Mutating a minibinder against a YbjN domain-containing protein

The target is a YbjN domain-containing protein from the Terrabacteria group.

Target sequence: MDEMQETVEHQRCIELSKYFREQGIPNKLIDGTDVFYICVGNVSWGEQEFYIDLNDSTCVSISTLLIVGTDDVPRETMLEACNRINQNRKWHKASLYEETHGVINLEVSVPIVSEGWEYISFVLVKTFMGGTEKAYHIARDVIEG

Starting binder sequence: MARFKALTREKLGLLYIINRLKKKAGKVIADMKENKKSSEESEKELERLEKLIEKYSEELKEVN

This is the structural model for those sequences.
């Protein structure tokens, strides 16, 4: 028992990726991982990639990296942007992405408590992905002052 | 948003993947230390993850 493809986590990753494709949502499995991503093109800044992570046997996580500022935005302003998102968005936990200035990580984790993907898909697509536009503009409002 | 180019997004995507792999490797290491025992499966998984990290790190170098 040695390959990623034989774990419950990886099997779930393949199943959820397939479920999304059957719902008409293209996505790409990241080779060697329990992660796939969806690229949406209907956000006001162009395109946004969402990473769906099945690495944990208890939950499905979704995250995205919002480019909301430039290198010259003070850290305190970026933290306030995260705080404002956290205060106003139930399904978007915001934190600084420390690897790159001006980037906020948004994420949520959803417990796997039943068979089927309908509930998880609703949270990931309609609430998380669908609500990211508002989170982006909350951050922009803070940064713009 | 002049910085939000397809190439910049590819770089961020690779960084995301590398960070996720490093976190998974860290969990494997932490589990081995906490358990005070290592298994052949844990060592194989760590080697696999390290190879993937190297693969994507090399890809990152080719993206500008």

All structures here are computed, and every effect on binding is a prediction drawn from them, not a measurement.

The prediction for M1→F + R3→K + R9→Q is a neutral change. In the binder's N-terminal loop, F1 settles against target V68, G69, T70 and R140, where methionine had no lasting partner, but K3 gives up arginine's contact with target T70. In helix 1, Q9 trades salt bridges to target E47 and E49 for contact with I67. Gains and losses may cancel, or each may matter little. The starting design stays as the reference, the best design so far, on which the next variant is built.

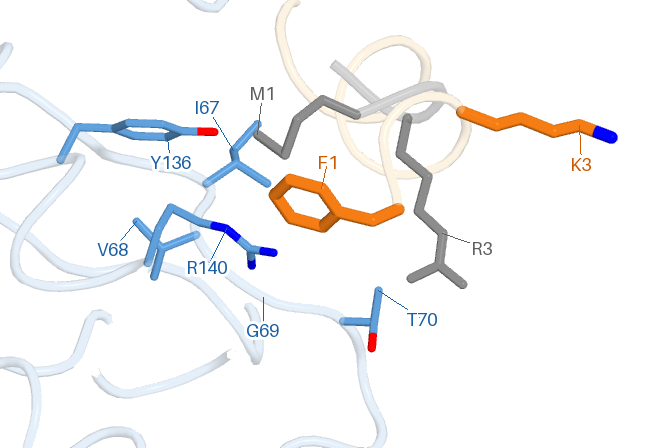
M1→F and R3→K near target V68, G69, T70 and R140, with the old binder laid onto the new pose, old side chains gray, new ones orange and target residues blue. Throughout, dashed lines are the polar contacts of just the one model drawn; only those that persist from model to model count as bonds in the text.

With Y16→V installed, the binder is predicted to be equivalent to the reference. This helix 1 tyrosine lies against target Y51 and L65 and hydrogen-bonds to S63. Valine loses the hydrogen bond but keeps the nonpolar contacts, which suggests that covering this patch matters more than the hydroxyl does. The reference retains Y16.

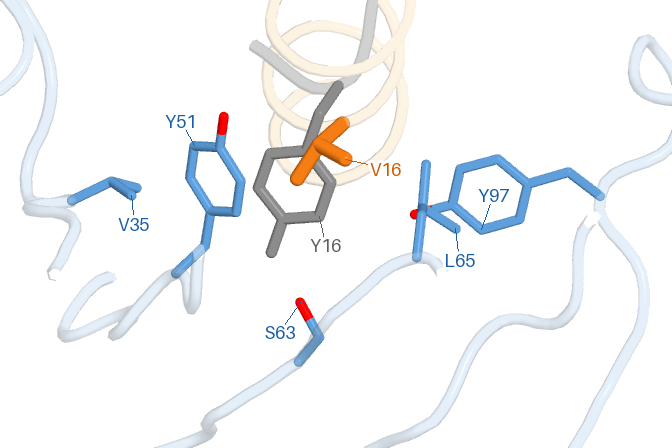
Y16→V among target V35, Y51, S63, L65 and Y97.

As I read the prediction, N19→E is a gain for binding. The asparagine, in helix 1, only grazes target Y97 and E99. The longer glutamate rests against both and hydrogen-bonds to Y97, which apparently outweighs bringing its negative charge close to E99. Elsewhere, binder L12 picks up target V103, and binder R48 leaves target M4. This variant becomes the reference.

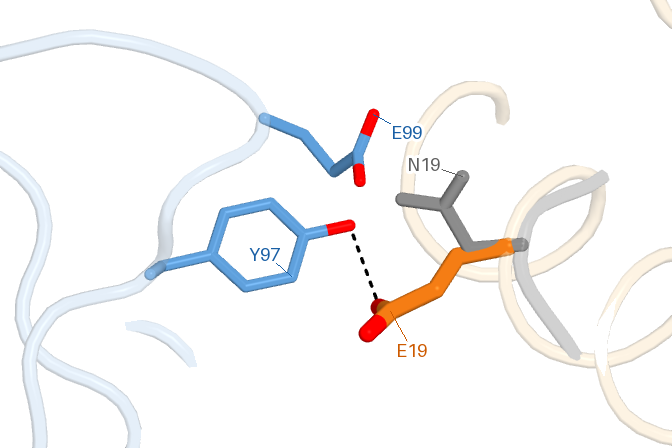
N19→E beside target Y97 and E99.

The binder is changed by Y16→N, and what follows is a predicted impairment. Asparagine still meets target Y51 but loses L65 and the hydrogen bonds to S63 and Y97. The pose shifts, and binder K55 loses its salt bridge to target D31. Since valine was tolerated without the S63 bond, the likelier problem is a small polar group where the target offers a nonpolar surface. The mutation is dropped.

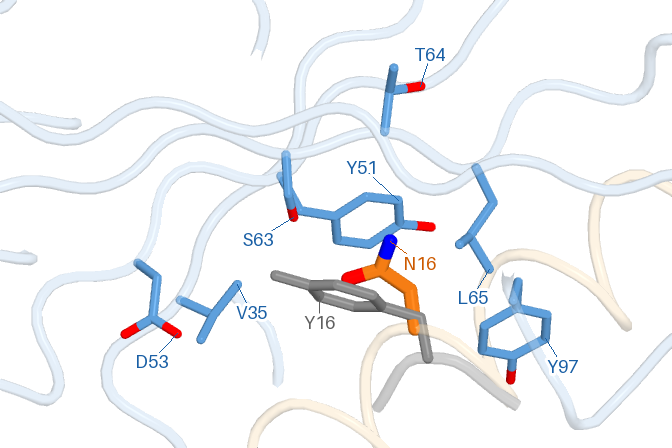
Y16→N with target Y51, D53, S63, L65 and Y97 around it.

G13→R is expected to improve binding. With no side chain, this helix 1 glycine scarcely reaches target Y51. Arginine extends along target Y37 and Y51 and forms a salt bridge with E49. That seems a natural match, with a long side chain covering the aromatic rings and a positive tip meeting the acid. Replacing glycine may also steady the helix. R13 joins E19 in the reference.

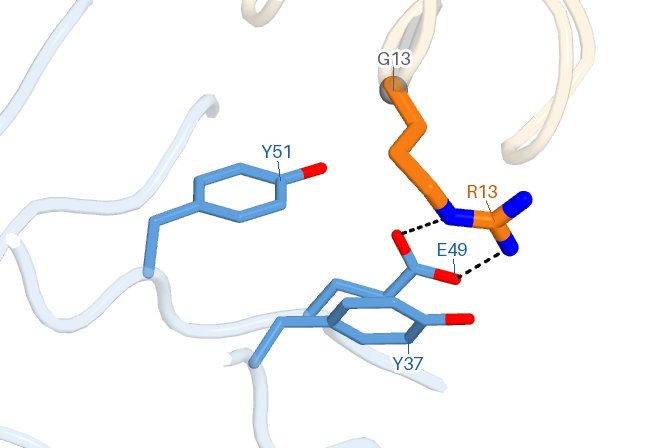
G13→R facing target Y37, E49 and Y51.

For R13→E, the computed verdict is a large setback. Glutamate loses the contacts with target Y37 and Y51 and puts a negative charge against E49, the former salt-bridge partner. A nearby like charge was acceptable at binder position 19, where new contacts came with it, but here repulsion probably compounds the loss of packing. R13 stays.

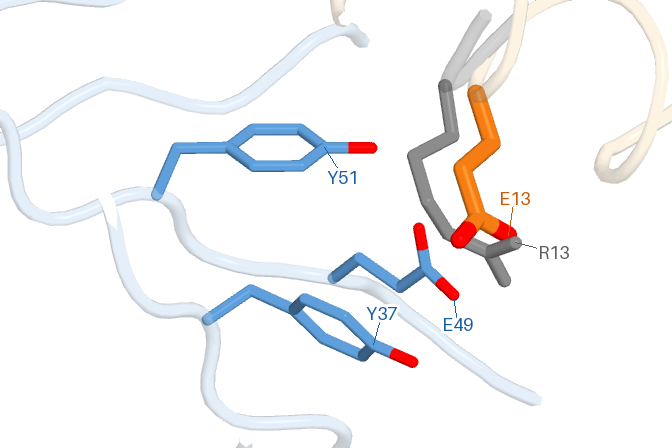
R13→E next to target Y37, E49 and Y51.

With L7→Y + L12→N + Y16→W in place, the model gives an inferior binder. In the loop, Y7 loses leucine's hold on target I67 and T100. In helix 1, N12 hydrogen-bonds to target T100 but abandons the hydrophobic patch of L65, I67, Y97 and V103. W16 keeps target Y51 and L65 and adds V35, though the S63 bond goes, and the pose shifts. I suspect the lost leucine contacts, but the three effects cannot be separated. None of the mutations is kept.

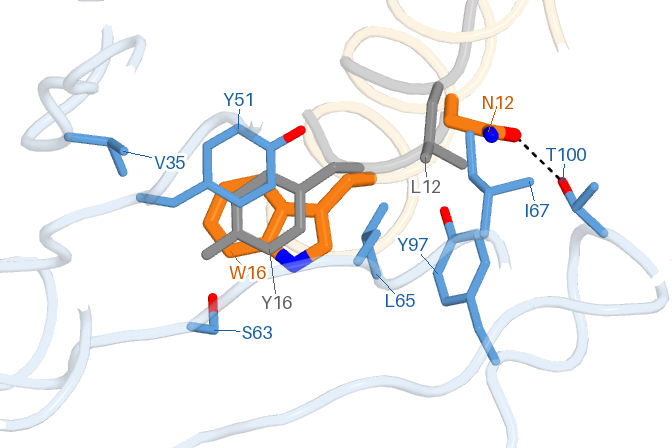
Y16→W and L12→N amid target V35, Y51, L65, I67, Y97 and T100.

I read I17→M as a predicted loss for binding. Either side chain at this helix 1 position touches target I30, and the only other change is an added contact between binder R9 and target E47, so the contacts do not explain the result. The reference keeps I17.

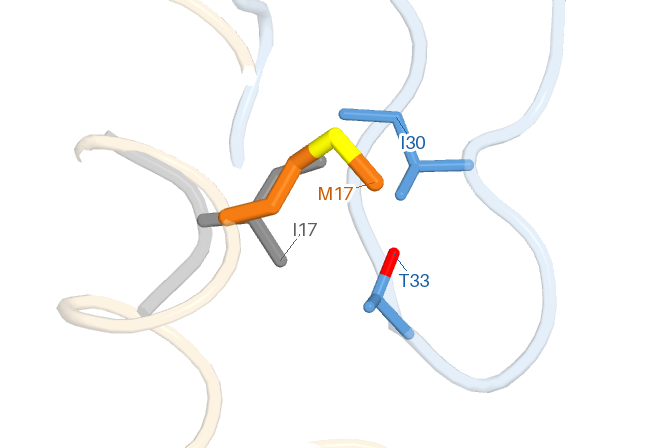
I17→M near target I30 and T33.

The binder takes on E19→F + L21→V + L52→Y, and modelled binding suffers. In helix 1, F19 loses the contact with target E99 and only brushes Y97, while V21 is as peripheral as the leucine was. In helix 2, Y52 keeps target G32, adds D31 and hydrogen-bonds to D2. Nearby, binder R48 exchanges its bond to the target G32 backbone for a salt bridge with D2. The new polar contacts evidently do not cover the cost, though no one mutation can be blamed. The variant is set aside.

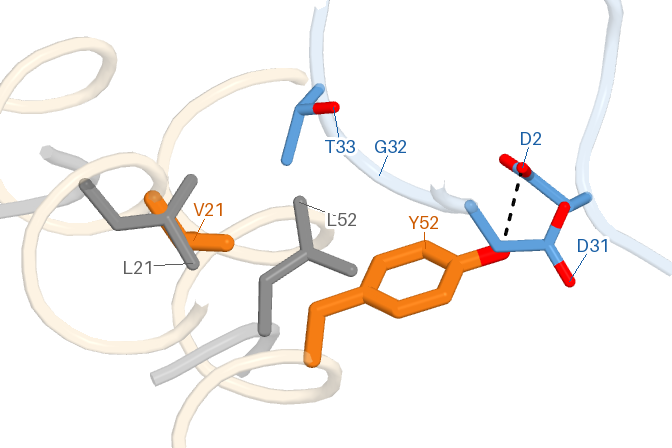
L52→Y and L21→V by target D2, D31, G32 and T33.

R9→M is expected to leave binding as it is. In the current reference, R9 lies against target E49 and I67 and hydrogen-bonds to the backbone of L65. Methionine loses that bond, keeps the other contacts and adds target Q48. The position seems not to need a positive charge, despite its acidic neighbors. The reference is unchanged.

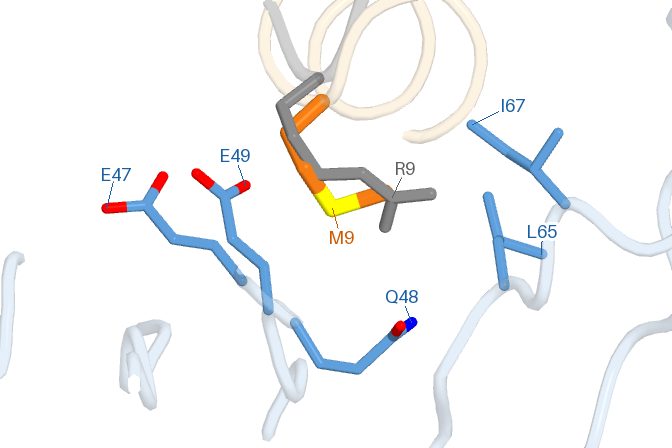
R9→M alongside target E47, Q48, E49, L65 and I67.

In short, K5→N is computed to be neutral. The loop lysine only skims target T70 and D71, whereas asparagine hydrogen-bonds to the backbone of target W45. A bond made from a loop, in competition with water, may be worth little. It is not carried forward.

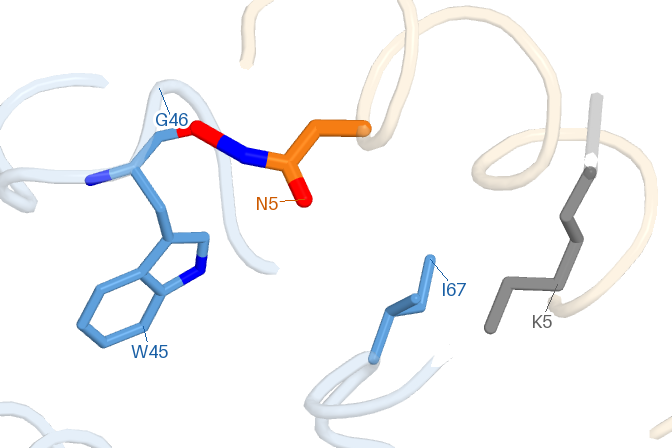
K5→N near target W45, G46 and I67, with the old binder laid onto the new pose.

With L12→G installed, the binder is predicted to be far inferior. Leucine sits among target L65, I67, Y97 and V103, while glycine makes only glancing contact with Y51 and L65. The pose moves, and binder L15 comes away from target T100. This single mutation points to L12 as a hydrophobic anchor, although glycine may also loosen the helix. The leucine stays.

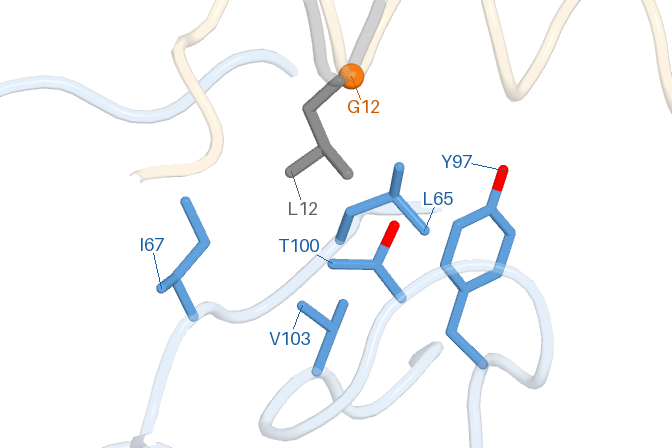
L12→G opposite target L65, I67, Y97, T100 and V103.

The way I see the prediction, L12→Q + R20→T + K24→R is a large loss for binding. All three lie in helix 1. Q12 still reaches target L65 and I67, but brings a polar amide to them and loses Y97 and V103. T20 cannot keep the salt bridge to target D53. R24 preserves the bridge to target D34 but not the hydrogen bond to N55. Any of these could contribute, and the variant is discarded.

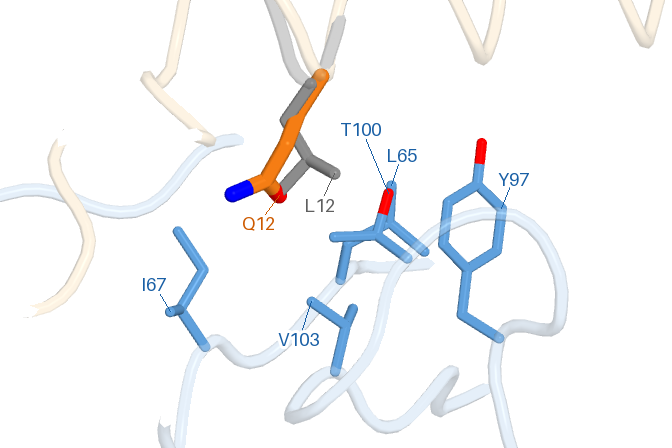
L12→Q surrounded by target L65, I67, Y97, T100 and V103.

The binder is changed by L12→I, with no net effect on computed binding. Isoleucine holds target L65 and I67 while losing Y97 and V103, and binder E19 regains a hydrogen bond to target Y97 that had lapsed in the reference. Glutamine reached these same partners in a much poorer variant, albeit with other mutations present. I infer that nonpolar contact with L65 and I67 is what counts. The reference keeps L12.

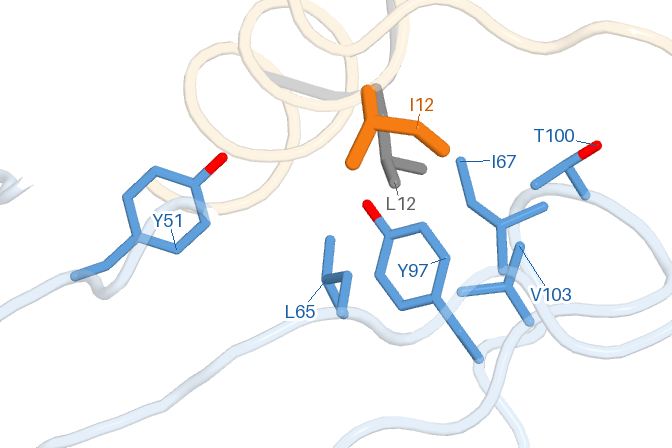
L12→I among target Y51, L65, I67, Y97, T100 and V103.

L7→P + R9→Q + S39→R is expected to strengthen binding. P7 keeps target I67, releases T100 and may stiffen the loop. Q9 leaves target I67 and the L65 backbone to lie along Q48 and E49, hydrogen-bonding to the E49 backbone. Position 39, in helix 2, has no stable contact before or after. Further along helix 1, R13 gains target I30, Y16 bonds to target D53 and I17 meets target V35, while L15 and Y16 lose their links to target T100 and Y97, respectively. The helix may be seated better, but no single mutation earns the credit, and Q9 also appeared in a neutral variant. All three enter the reference.

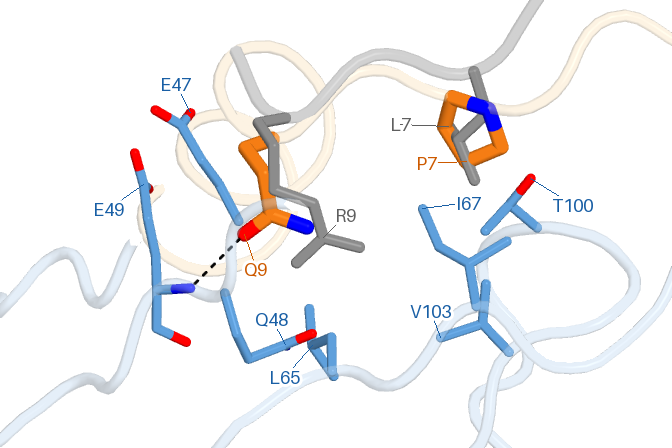
R9→Q and L7→P with target E47, Q48, E49, L65, I67 and T100.

The predicted result of K22→R is a neutral change. Neither side chain at this helix 1 position engages the target steadily, and the charge is conserved. Binder L15 gains contact with target Y97 without evident benefit. K22 is retained.

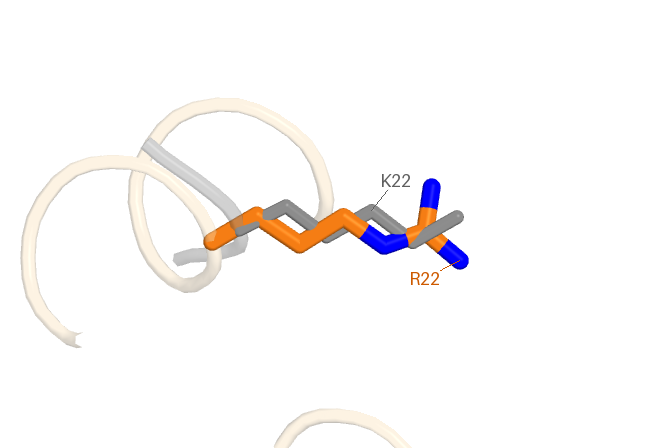
K22→R, with no target residue near enough to be drawn.

With L12→G placed in the updated reference, the model gives an inferior binder. Leucine's contacts with target L65 and I67 dwindle to a faint touch, and a new contact between binder F4 and target V68 does not make up for them. The penalty is smaller than before, perhaps because leucine has fewer partners in this reference, or because the surrounding contacts now hold the pose. L12 is kept.

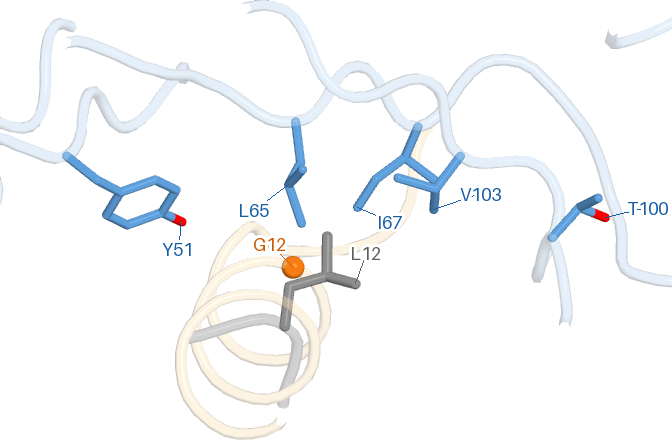
L12→G beside target Y51, L65, I67, T100 and V103.

The best design overall carries L7→P + R9→Q + G13→R + N19→E + S39→R. It is predicted to bind far better than the starting design, and its interface is modelled with confidence.

Final binder sequence: MARFKAPTQEKLRLLYIIERLKKKAGKVIADMKENKKSREESEKELERLEKLIEKYSEELKEVN

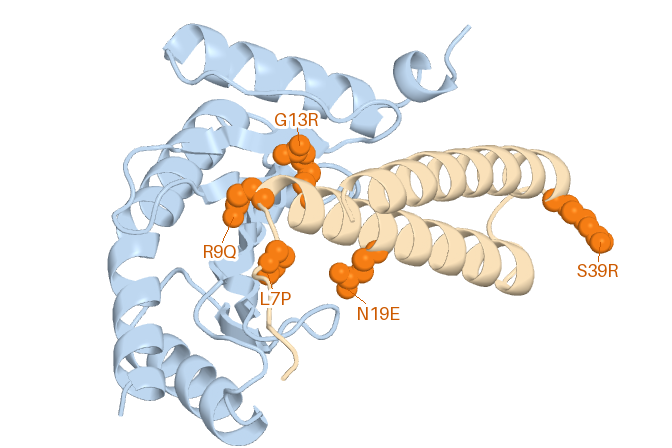
The whole final complex, with the target pale blue, the binder pale orange and the side chains that differ from the start as orange spheres.

For this target, the predictions favor a helix that lays nonpolar side chains across the strands and meets the surrounding acids with positive charges. Binder position 12 wants an aliphatic residue, leucine or isoleucine, against target L65 and I67. Position 16 wants nonpolar bulk over target Y51, from tyrosine or valine, and position 17 does better with isoleucine than methionine beside target I30. Arginine suits position 13, where it covers target Y37 and Y51 and pairs with E49. Glutamate is favored over asparagine at position 19, although its hydrogen bond to target Y97 comes and goes and is absent from the final interface.

Binder R20 and K24 pair with target D53 and D34 and seem worth preserving, though they were changed only in combination. The binder's loop adds F4 against target T70 and D71 and P7 against I67, while its helix 2 residues R48, L52 and Y56 hold the target's D31–G32 loop. Binder positions 5, 9 and 22 tolerate the substitutions tried. The predictions argue against glycine at 12, and probably polar residues there too, against a small polar side chain at 16, and strongly against a negative charge at 13.